Scientist: The target is a DUF982 domain-containing protein: MYDMKWQAPIVIVLPFPDGPQRIGSVREAADCLMDRWPEPDCSFERDEALRICLEVFEGGASPQQAREAFLAAARAAGYVTTVQPM

The starting antibody Fv, numbered sequentially along its heavy (H:) and light (L:) chains, is: VH: EVQLVQSGAEVKKPGSSVKVSCKASGYDFYFDRIHWVRQAPGQGLEWIGYIRIDRGTTKYAQKFQGRVTLTSDKSTSTAYMELSSLRSEDTAVYYCARNFILRRAMDVWGQGTTVTVSS VL: DIQMTQSPSSLSASVGDRVTITCRASEHVYYFLSWYQQKPGKVPKLLIYNIDKLQEGVPSRFSGSGSGTDFTLTISSLQPEDVATYYCQHYYNKVATFGQGTRLEIK

Here is the predicted structure of the unmutated complex.
């Protein structure tokens, strides 16, 4: 399976029990958005990030676009504790 | 093309268990979930739960919590539903269906498995 | 815990009629609503996803609309092959919830 790794991983903090998550690839981001993203924090930004992740696997988007979309979803949900550069 | 093929009909006694299989072909399991839905004779559709075949993660409807177990075999692309402590009201057709994650909708359905619970 | 209520429970209409089936959610939904057709003795078939998006292979006489808590499936010109039970379905927080169904018959 293709991971589509990022040069600079993203660290987010999910509510207990998941806590800190180190997300280093498009695949890991998709898994997080699908399985570990808290309900009710599934939002437009979360769904948009998932859509872009799918587009990366289909060749319609870049891994960097997915990284930025994942950050936006995490930021919108309040899971980013520090500013993260690209 | 995605296809879901289910195991054959079952006749069971009250108090026993049943295990239904659902084999997927042409399936991209990265983003798909297999849902289980039943339909009692003359009744509507009732959601049971889902499983991600590639990860084994599950969710169950509250009504079935404690009686249903969803499992998977990634190597054969097969999902399984086991329902225990069977009662006559569990008599139904049991469907598996693919829920495409971006549509949140069940776009491919298995042919259904009739489970009859009788004394 | 969202409940989906369809109206009417059954209806009869003539070939060529415009048919409308409604689905009401107990809470606000976003765009996570779909419609299914089940012909007698057949498996359910997806018609509409994301409120108003037509599934591949579904005739254009089917359409969906709605927002908030009220959603509608419309058949612009009823055909004989449209005899079926129709279900709405909401998907949210990894839970799918079906409406009770609307049985459609030809007069």
């Amino acid at each position: 399976m293709y991971d589509m790794k990022w040069q600079a991983p993203i660290v987010i903090v999910l509510p207990f029990p998941d806590g800190p998550q180190r997300i280093g690839s498009v695949r890991e981001a998709a898994d997080c958005l699908m399985d570990r993203w808290p309900e009710p924090d599934c939002s437009f930004e979360r769904d948009e990030a998932l859509r872009i992740c799918l587009e990366v696997f289909e060749g319609g988007a870049s891994p960097q676009q997915a990284r930025e979309a994942f950050l936006a979803a995490a930021r919108a949900a309040g899971y980013v504790t520090t500013v993260q550069p690209m | 093309e995605v296809q879901l093929v289910q195991s054959g009909a079952e006749v069971k006694k009250p108090g026993s268990s049943v295990k239904v299989s659902c084999k997927a072909s042409g399936y991209d399991f990265y983003f798909d979930r297999i849902h289980w839905v039943r339909q009692a004779p003359g009744q509507g559709l009732e959601w049971i739960g889902y499983i991600r075949i590639d990860r084994g993660t599950t969710k169950y409807a509250q009504k079935f919590q404690g009686r249903v177990t969803l499992t998977s075999d990634k190597s054969t692309s097969t999902a399984y539903m086991e329902l225990s402590s069977l009662r006559s009201e569990d008599t139904a057709v049991y469907y598996c269906a693919r829920n495409f994650i971006l549509r949140r909708a069940m776009d491919v359905w298995g042919q259904g498995t009739t489970v009859t619970v009788s004394s | 815990d969202i409940q989906m209520t369809q109206s009417p429970s059954s209806l009869s209409a003539s070939v060529g009629d415009r048919v409308t089936i409604t689905c009401r959610a107990s809470e606000h939904v976003y765009y996570f609503l779909s419609w299914y057709q089940q012909k007698p003795g057949k498996v359910p078939k997806l018609l509409i996803y994301n409120i108003d998006k037509l599934q591949e292979g579904v005739p254009s006489r089917f359409s969906g609309s709605g927002s908030g808590t009220d959603f509608t499936l419309t058949i612009s010109s009823l055909q004989p092959e449209d005899v079926a039970t129709y279900y709405c379905q909401h998907y949210y927080n990894k839970v799918a919830t079906f409406g009770q169904g609307t049985r459609l018959e030809i007069k």

Colleague: All structures and binding outcomes here are computed, and none has been checked by experiment.

Scientist: What do H:T57->P and L:F32->L do?

Colleague: H:T57 grazes the target's D35, while L:F32 has no lasting contact. The pair is predicted to be deleterious. The model cannot place this variant reliably, and such sparse contacts don't explain why.

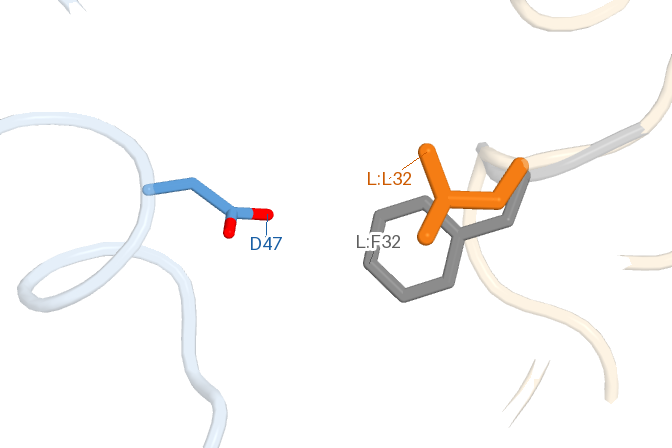
L:F32->L overlaid on the baseline pose near target D47, with old side chains gray, new ones orange and target residues blue. These views use one predicted model apiece and draw its polar contacts as dashes; only those that persist from model to model count as bonds in the text.

Scientist: What about H:R55->S with H:I101->V?

Colleague: H:R55, in CDR-H2, forms a salt bridge with target D31 but sits near the positive R27; H:I101, in CDR-H3, rests against M34. Predicted binding is much stronger, making this the baseline. Serine hydrogen-bonds to D35, valine keeps M34, and H:Y30 gains M34 packing and hydrogen bonds to D31 and the R27 backbone. Relieving repulsion may let the loops settle, though neither mutation is isolated.

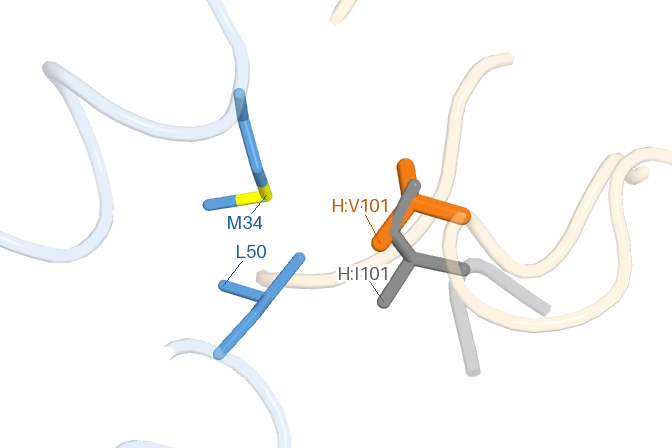
H:I101->V beside target M34 and L50.

Scientist: And L:F32->Y with L:N93->G?

Colleague: L:F32 now leans on target C42, and L:N93 brushes E39. The pair is predicted to be roughly neutral, so the baseline stays. Tyrosine keeps C42 and hydrogen-bonds to D47, while glycine skims E39 and D41. Added loop flexibility might offset the new bond.

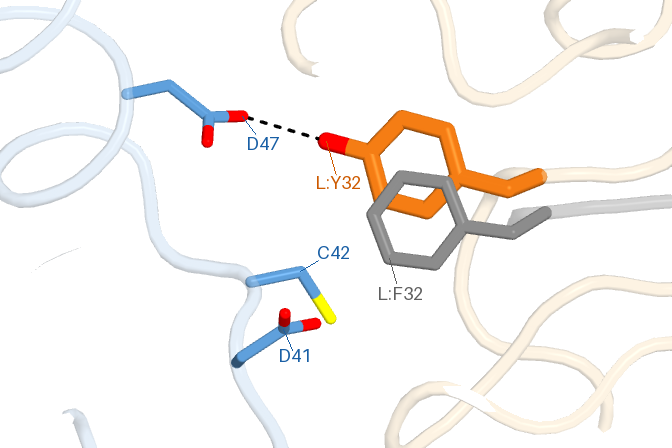
L:F32->Y with target D41, C42 and D47.

Scientist: Suppose L:F32->Y comes with H:I53->E and L:Y92->L?

Colleague: L:F32 meets target C42, L:Y92 grazes P40, and H:I53 has no stable partner. This is a much poorer predicted binder. Tyrosine keeps C42 without the D47 bond, leucine skims E39 and P40, and H:F31 loses C53. Glutamate makes no steady contact but might disturb CDR-H2.

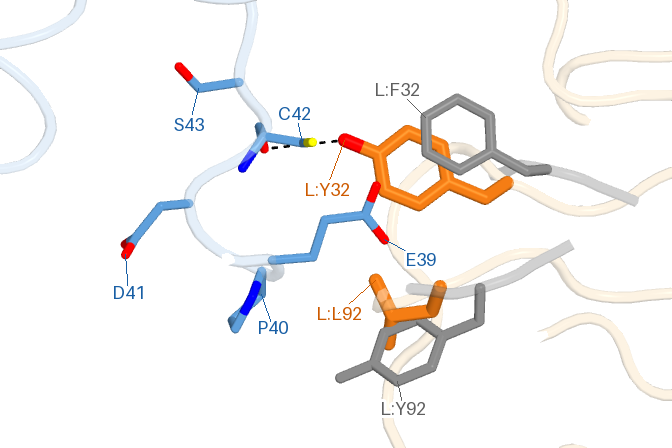
L:F32->Y and L:Y92->L near target E39 through S43.

Scientist: How do H:Y30->V and H:R52->K fare?

Colleague: H:Y30 covers target M1, R27, A30, M34 and F57, besides making its hydrogen bonds. H:R52 forms salt bridges with D31 and D35 and lies against M34. The variant is far less likely to bind, by the model, and has no dependable placement. Valine lacks tyrosine's reach and hydroxyl, and lysine may span two carboxylates poorly.

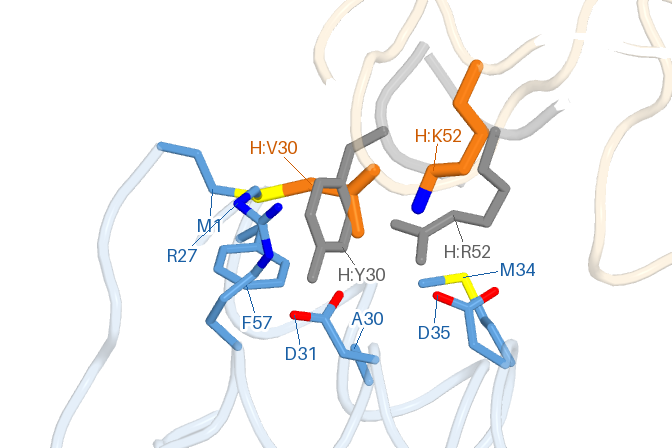
H:Y30->V and H:R52->K with target R27, D31, M34, D35 and neighbors.

Scientist: And H:R52->K with L:K94->R?

Colleague: H:R52 bridges those aspartates, while L:K94 touches target D35 and hydrogen-bonds to the W37 backbone. The pair is predicted to destabilize the complex greatly, leaving the pose uncertain. Both charges survive, suggesting that side-chain geometry matters too.

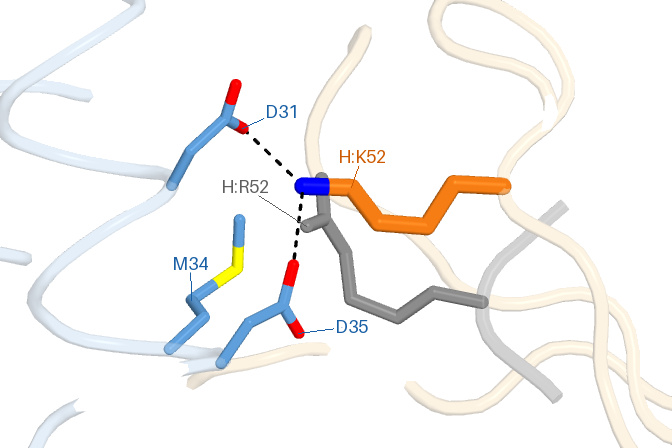
H:R52->K beside target D31, M34 and D35.

Scientist: What follows from H:S55->H, H:V101->M and L:Y92->V?

Colleague: The old residues respectively bond to target D35, contact M34 and brush P40. Predicted binding is far weaker. Histidine bonds to D31 instead, methionine keeps M34, and valine skims E39. H:Y30 loses its R27 backbone bond, so the larger heavy-chain residues may shift the fit.

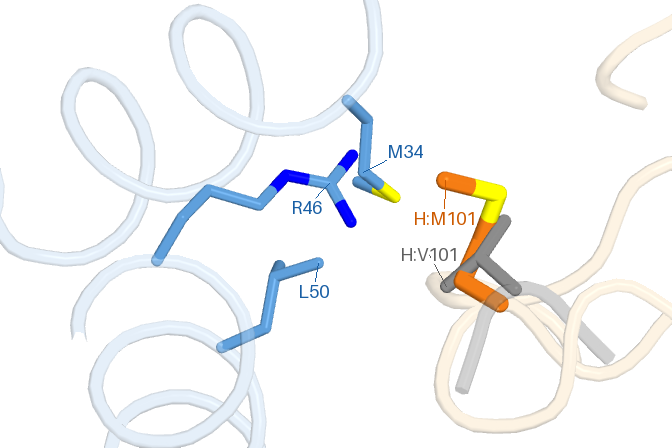
H:V101->M near target M34, R46 and L50.

Scientist: Consider H:R33->I, H:V101->F and H:R104->S.

Colleague: H:R33 bonds to the target's M34 backbone, and H:V101 meets M34. H:R104 pairs with D47 and bonds to the D41 backbone; both arginines sit near R46. The set is predicted to be strongly deleterious, with no reliable pose. Losing the salt bridge or crowding M34 could be responsible.

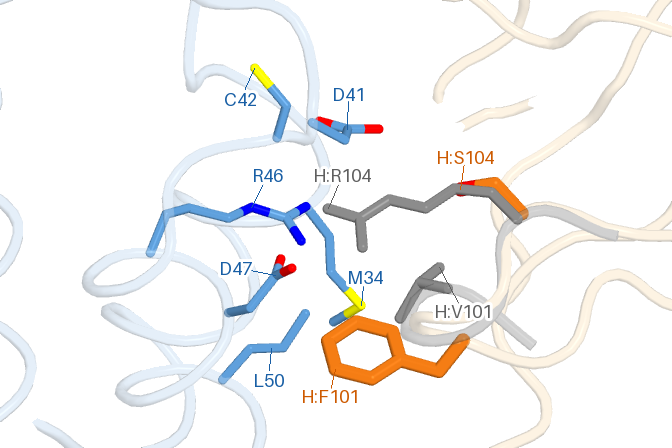
H:V101->F and H:R104->S overlaid on the baseline pose, near target M34, D41, R46 and D47.

Scientist: What of H:F31->I and H:T57->I?

Colleague: H:F31 nestles among target A30, M34, L50, C53, L54 and F57, and H:T57 hydrogen-bonds to D35. The result is a far poorer predicted binder. H:I31 loses steady contact, H:I57 merely grazes D35, and H:Y30 loses its hydrogen bonds. Isoleucine probably cannot replace either a broad ring on this hydrophobic patch or a hydroxyl beside aspartate.

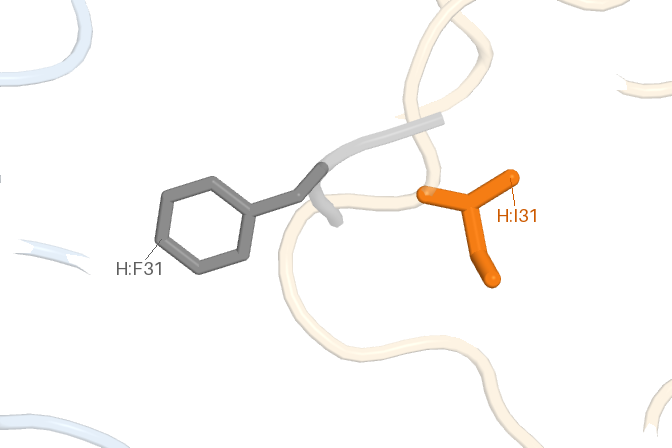
H:F31->I with the old binder overlaid on the new pose, and no target residue close enough to draw.

Scientist: And H:R33->Q with H:D54->E?

Colleague: H:R33 bonds to the target's M34 backbone near the positive R46; H:D54 pairs with R27 near the negative D31. The mutations are predicted to stabilize the complex and join the baseline. Neither new residue holds a steady contact, but L:Y92 gains C42, and L:N93 gains P40 and a D41 backbone bond. Removing two repulsions may outweigh the lost bonds.

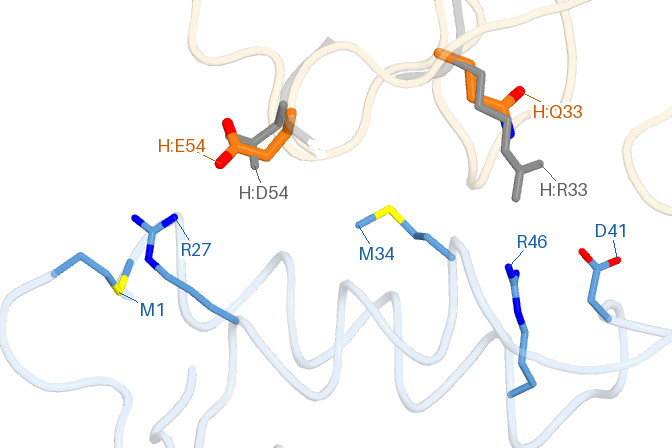
H:R33->Q and H:D54->E near target R27, M34 and R46.

Scientist: How about H:R104->Y and L:F32->I?

Colleague: H:R104 holds target D47 and the D41 backbone, and L:F32 touches C42. By the model, binding is much less likely. The antibody docks differently, with tyrosine at D31, M34 and L54 and isoleucine at L54. The original residues probably help set its orientation.

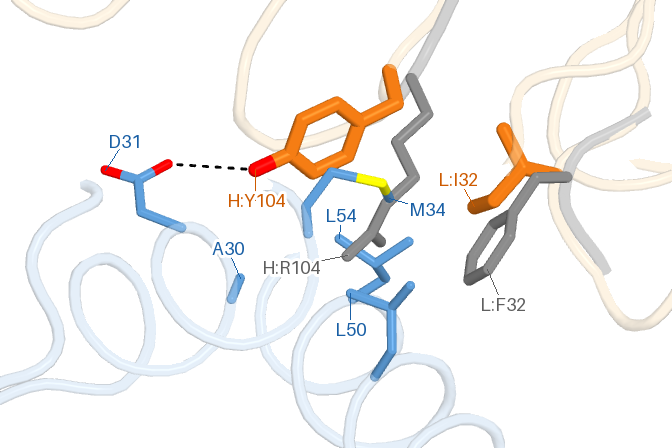
H:R104->Y and L:F32->I near target D31, M34 and L54, with the old binder overlaid on the new pose.

Scientist: What happens with H:R52->Y and L:N93->E?

Colleague: H:R52 bridges target D31 and D35; L:N93 contacts E39, P40 and the D41 backbone. Predicted binding is much weaker, and no convincing pose emerges. Tyrosine cannot form those salt bridges, and the acidic loop would likely repel glutamate.

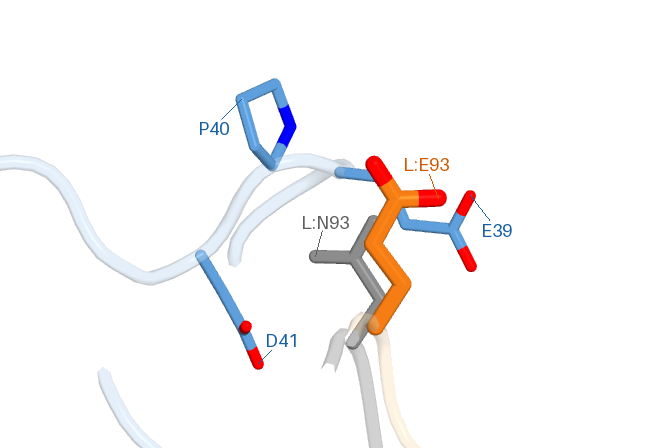
L:N93->E overlaid on the baseline pose beside target E39, P40 and D41.

Scientist: And H:D32->Y, L:Y31->K and L:F32->Y together?

Colleague: Only L:F32 has a steady target contact, with C42. This is a better predicted binder and becomes the baseline. L:Y32 hydrogen-bonds to D47, the other two stay unengaged, and the H:F31 contact with C53 and an L:K94 salt bridge with D41 disappear. A more positive binder may suit this acidic surface. Tyrosine alone cannot take the credit, given its earlier rounds.

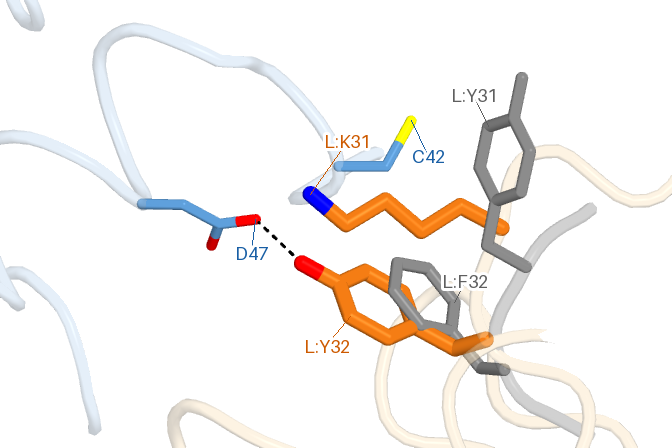
L:F32->Y and L:Y31->K near target C42 and D47.

Scientist: What about H:R103->T and L:K53->S?

Colleague: Neither original residue engages the target steadily. Predicted binding is essentially unchanged, and the baseline stands. The replacements stay unengaged too, which may explain the tolerance, although H:D28 gains a hydrogen bond to target Y2.

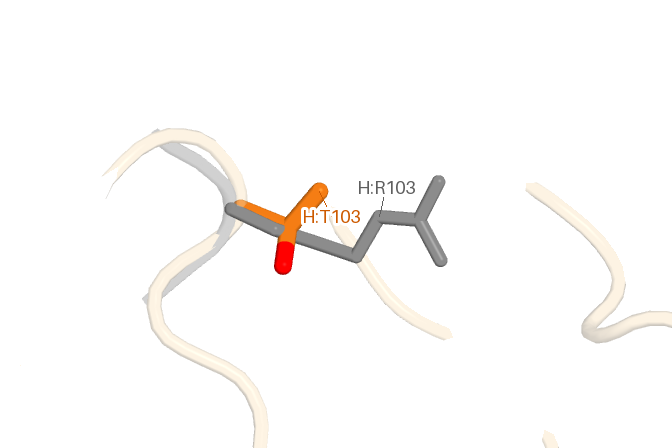
H:R103->T, with no target residue close enough to draw.

Scientist: And H:R52->L with H:R104->M?

Colleague: H:R52 pairs with target D31 and D35, and H:R104 with D47. The mutations are predicted to destabilize the complex severely, and its arrangement becomes uncertain. Hydrophobic replacements probably leave those carboxylates without their charged partners.

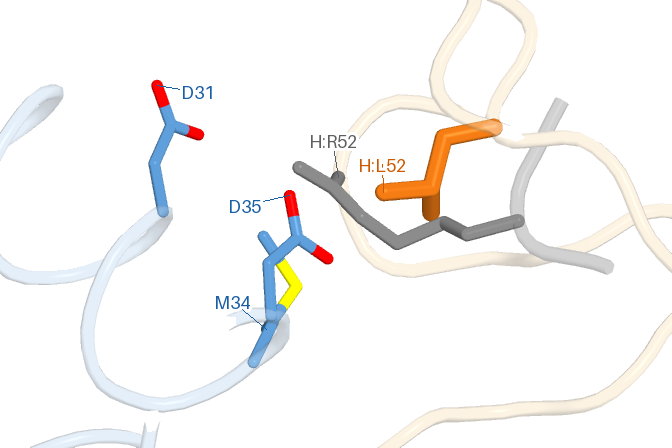
H:R52->L beside target D31, M34 and D35.

Scientist: How do H:F100->A and L:Y32->R compare?

Colleague: H:F100 lies against target L54, and L:Y32 bonds to D47. They are predicted to be highly deleterious, with no trustworthy pose. Alanine gives up hydrophobic surface, and arginine might compete with H:R104 around D47.

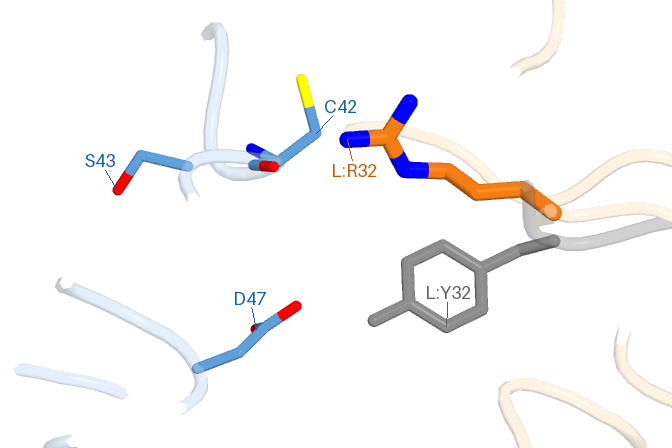
L:Y32->R overlaid on the baseline pose near target C42, S43 and D47.

Scientist: And H:E54->Y with H:S55->Y?

Colleague: H:E54 brushes target R27, and H:S55 bonds to D35. Predicted binding is far weaker. H:Y54 still only grazes R27, H:Y55 bonds to R27 and D31, and L:K31 gains a salt bridge with D47. But H:T57 loses D35 and H:V101 loses L50, suggesting that the bulky rings displace the loops.

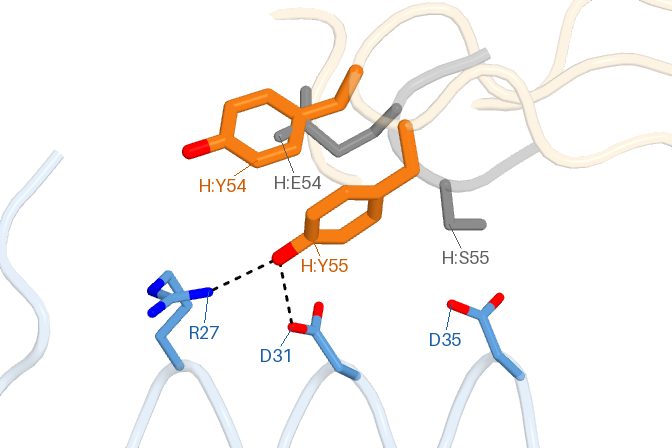
H:S55->Y and H:E54->Y near target R27, D31 and D35.

Scientist: Which design comes out best?

Colleague: The one carrying H:D32->Y, H:R33->Q, H:D54->E, H:R55->S, H:I101->V, L:Y31->K and L:F32->Y. It is a far better predicted binder than the start, with a confidently modelled interface: VH: EVQLVQSGAEVKKPGSSVKVSCKASGYDFYFYQIHWVRQAPGQGLEWIGYIRIESGTTKYAQKFQGRVTLTSDKSTSTAYMELSSLRSEDTAVYYCARNFVLRRAMDVWGQGTTVTVSS VL: DIQMTQSPSSLSASVGDRVTITCRASEHVYKYLSWYQQKPGKVPKLLIYNIDKLQEGVPSRFSGSGSGTDFTLTISSLQPEDVATYYCQHYYNKVATFGQGTRLEIK

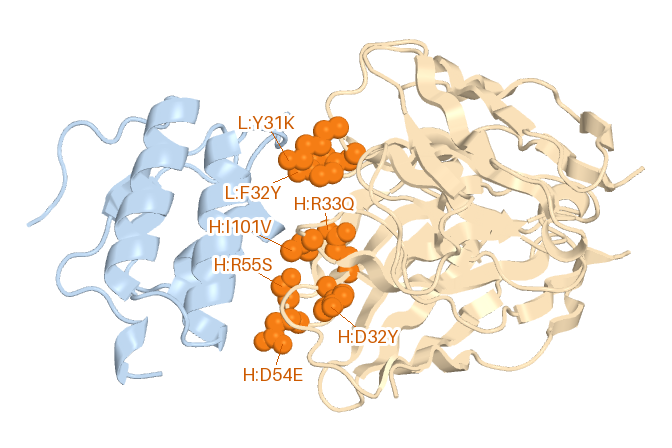
The whole final complex, with the target pale blue, the binder pale orange and side chains differing from the start as orange spheres.

Scientist: So what does this target want from a binder?

Colleague: The predictions favor hydrophobic cover for its helical patch around M34, L50, L54 and F57: aromatics at H:Y30, H:F31 and H:F100, with aliphatic H:V101 and H:L102. They favor arginines facing its aspartates, H:R52 at D31 and D35 and H:R104 at D47. Hydroxyls support these, from H:Y30 to D31, H:S55 and H:T57 to D35, and L:Y32 to D47. L:N93 and L:K94 hold the backbone of the target loop from W37 to D41.

They disfavor replacing either arginine, even H:R52 with lysine, as well as bulk at H:55 or H:101 and acid facing that loop. Positive charge near target R27 or R46 seems worth avoiding unless it serves an anchor like H:R104. Since every round combines mutations, these preferences for individual positions remain inferences.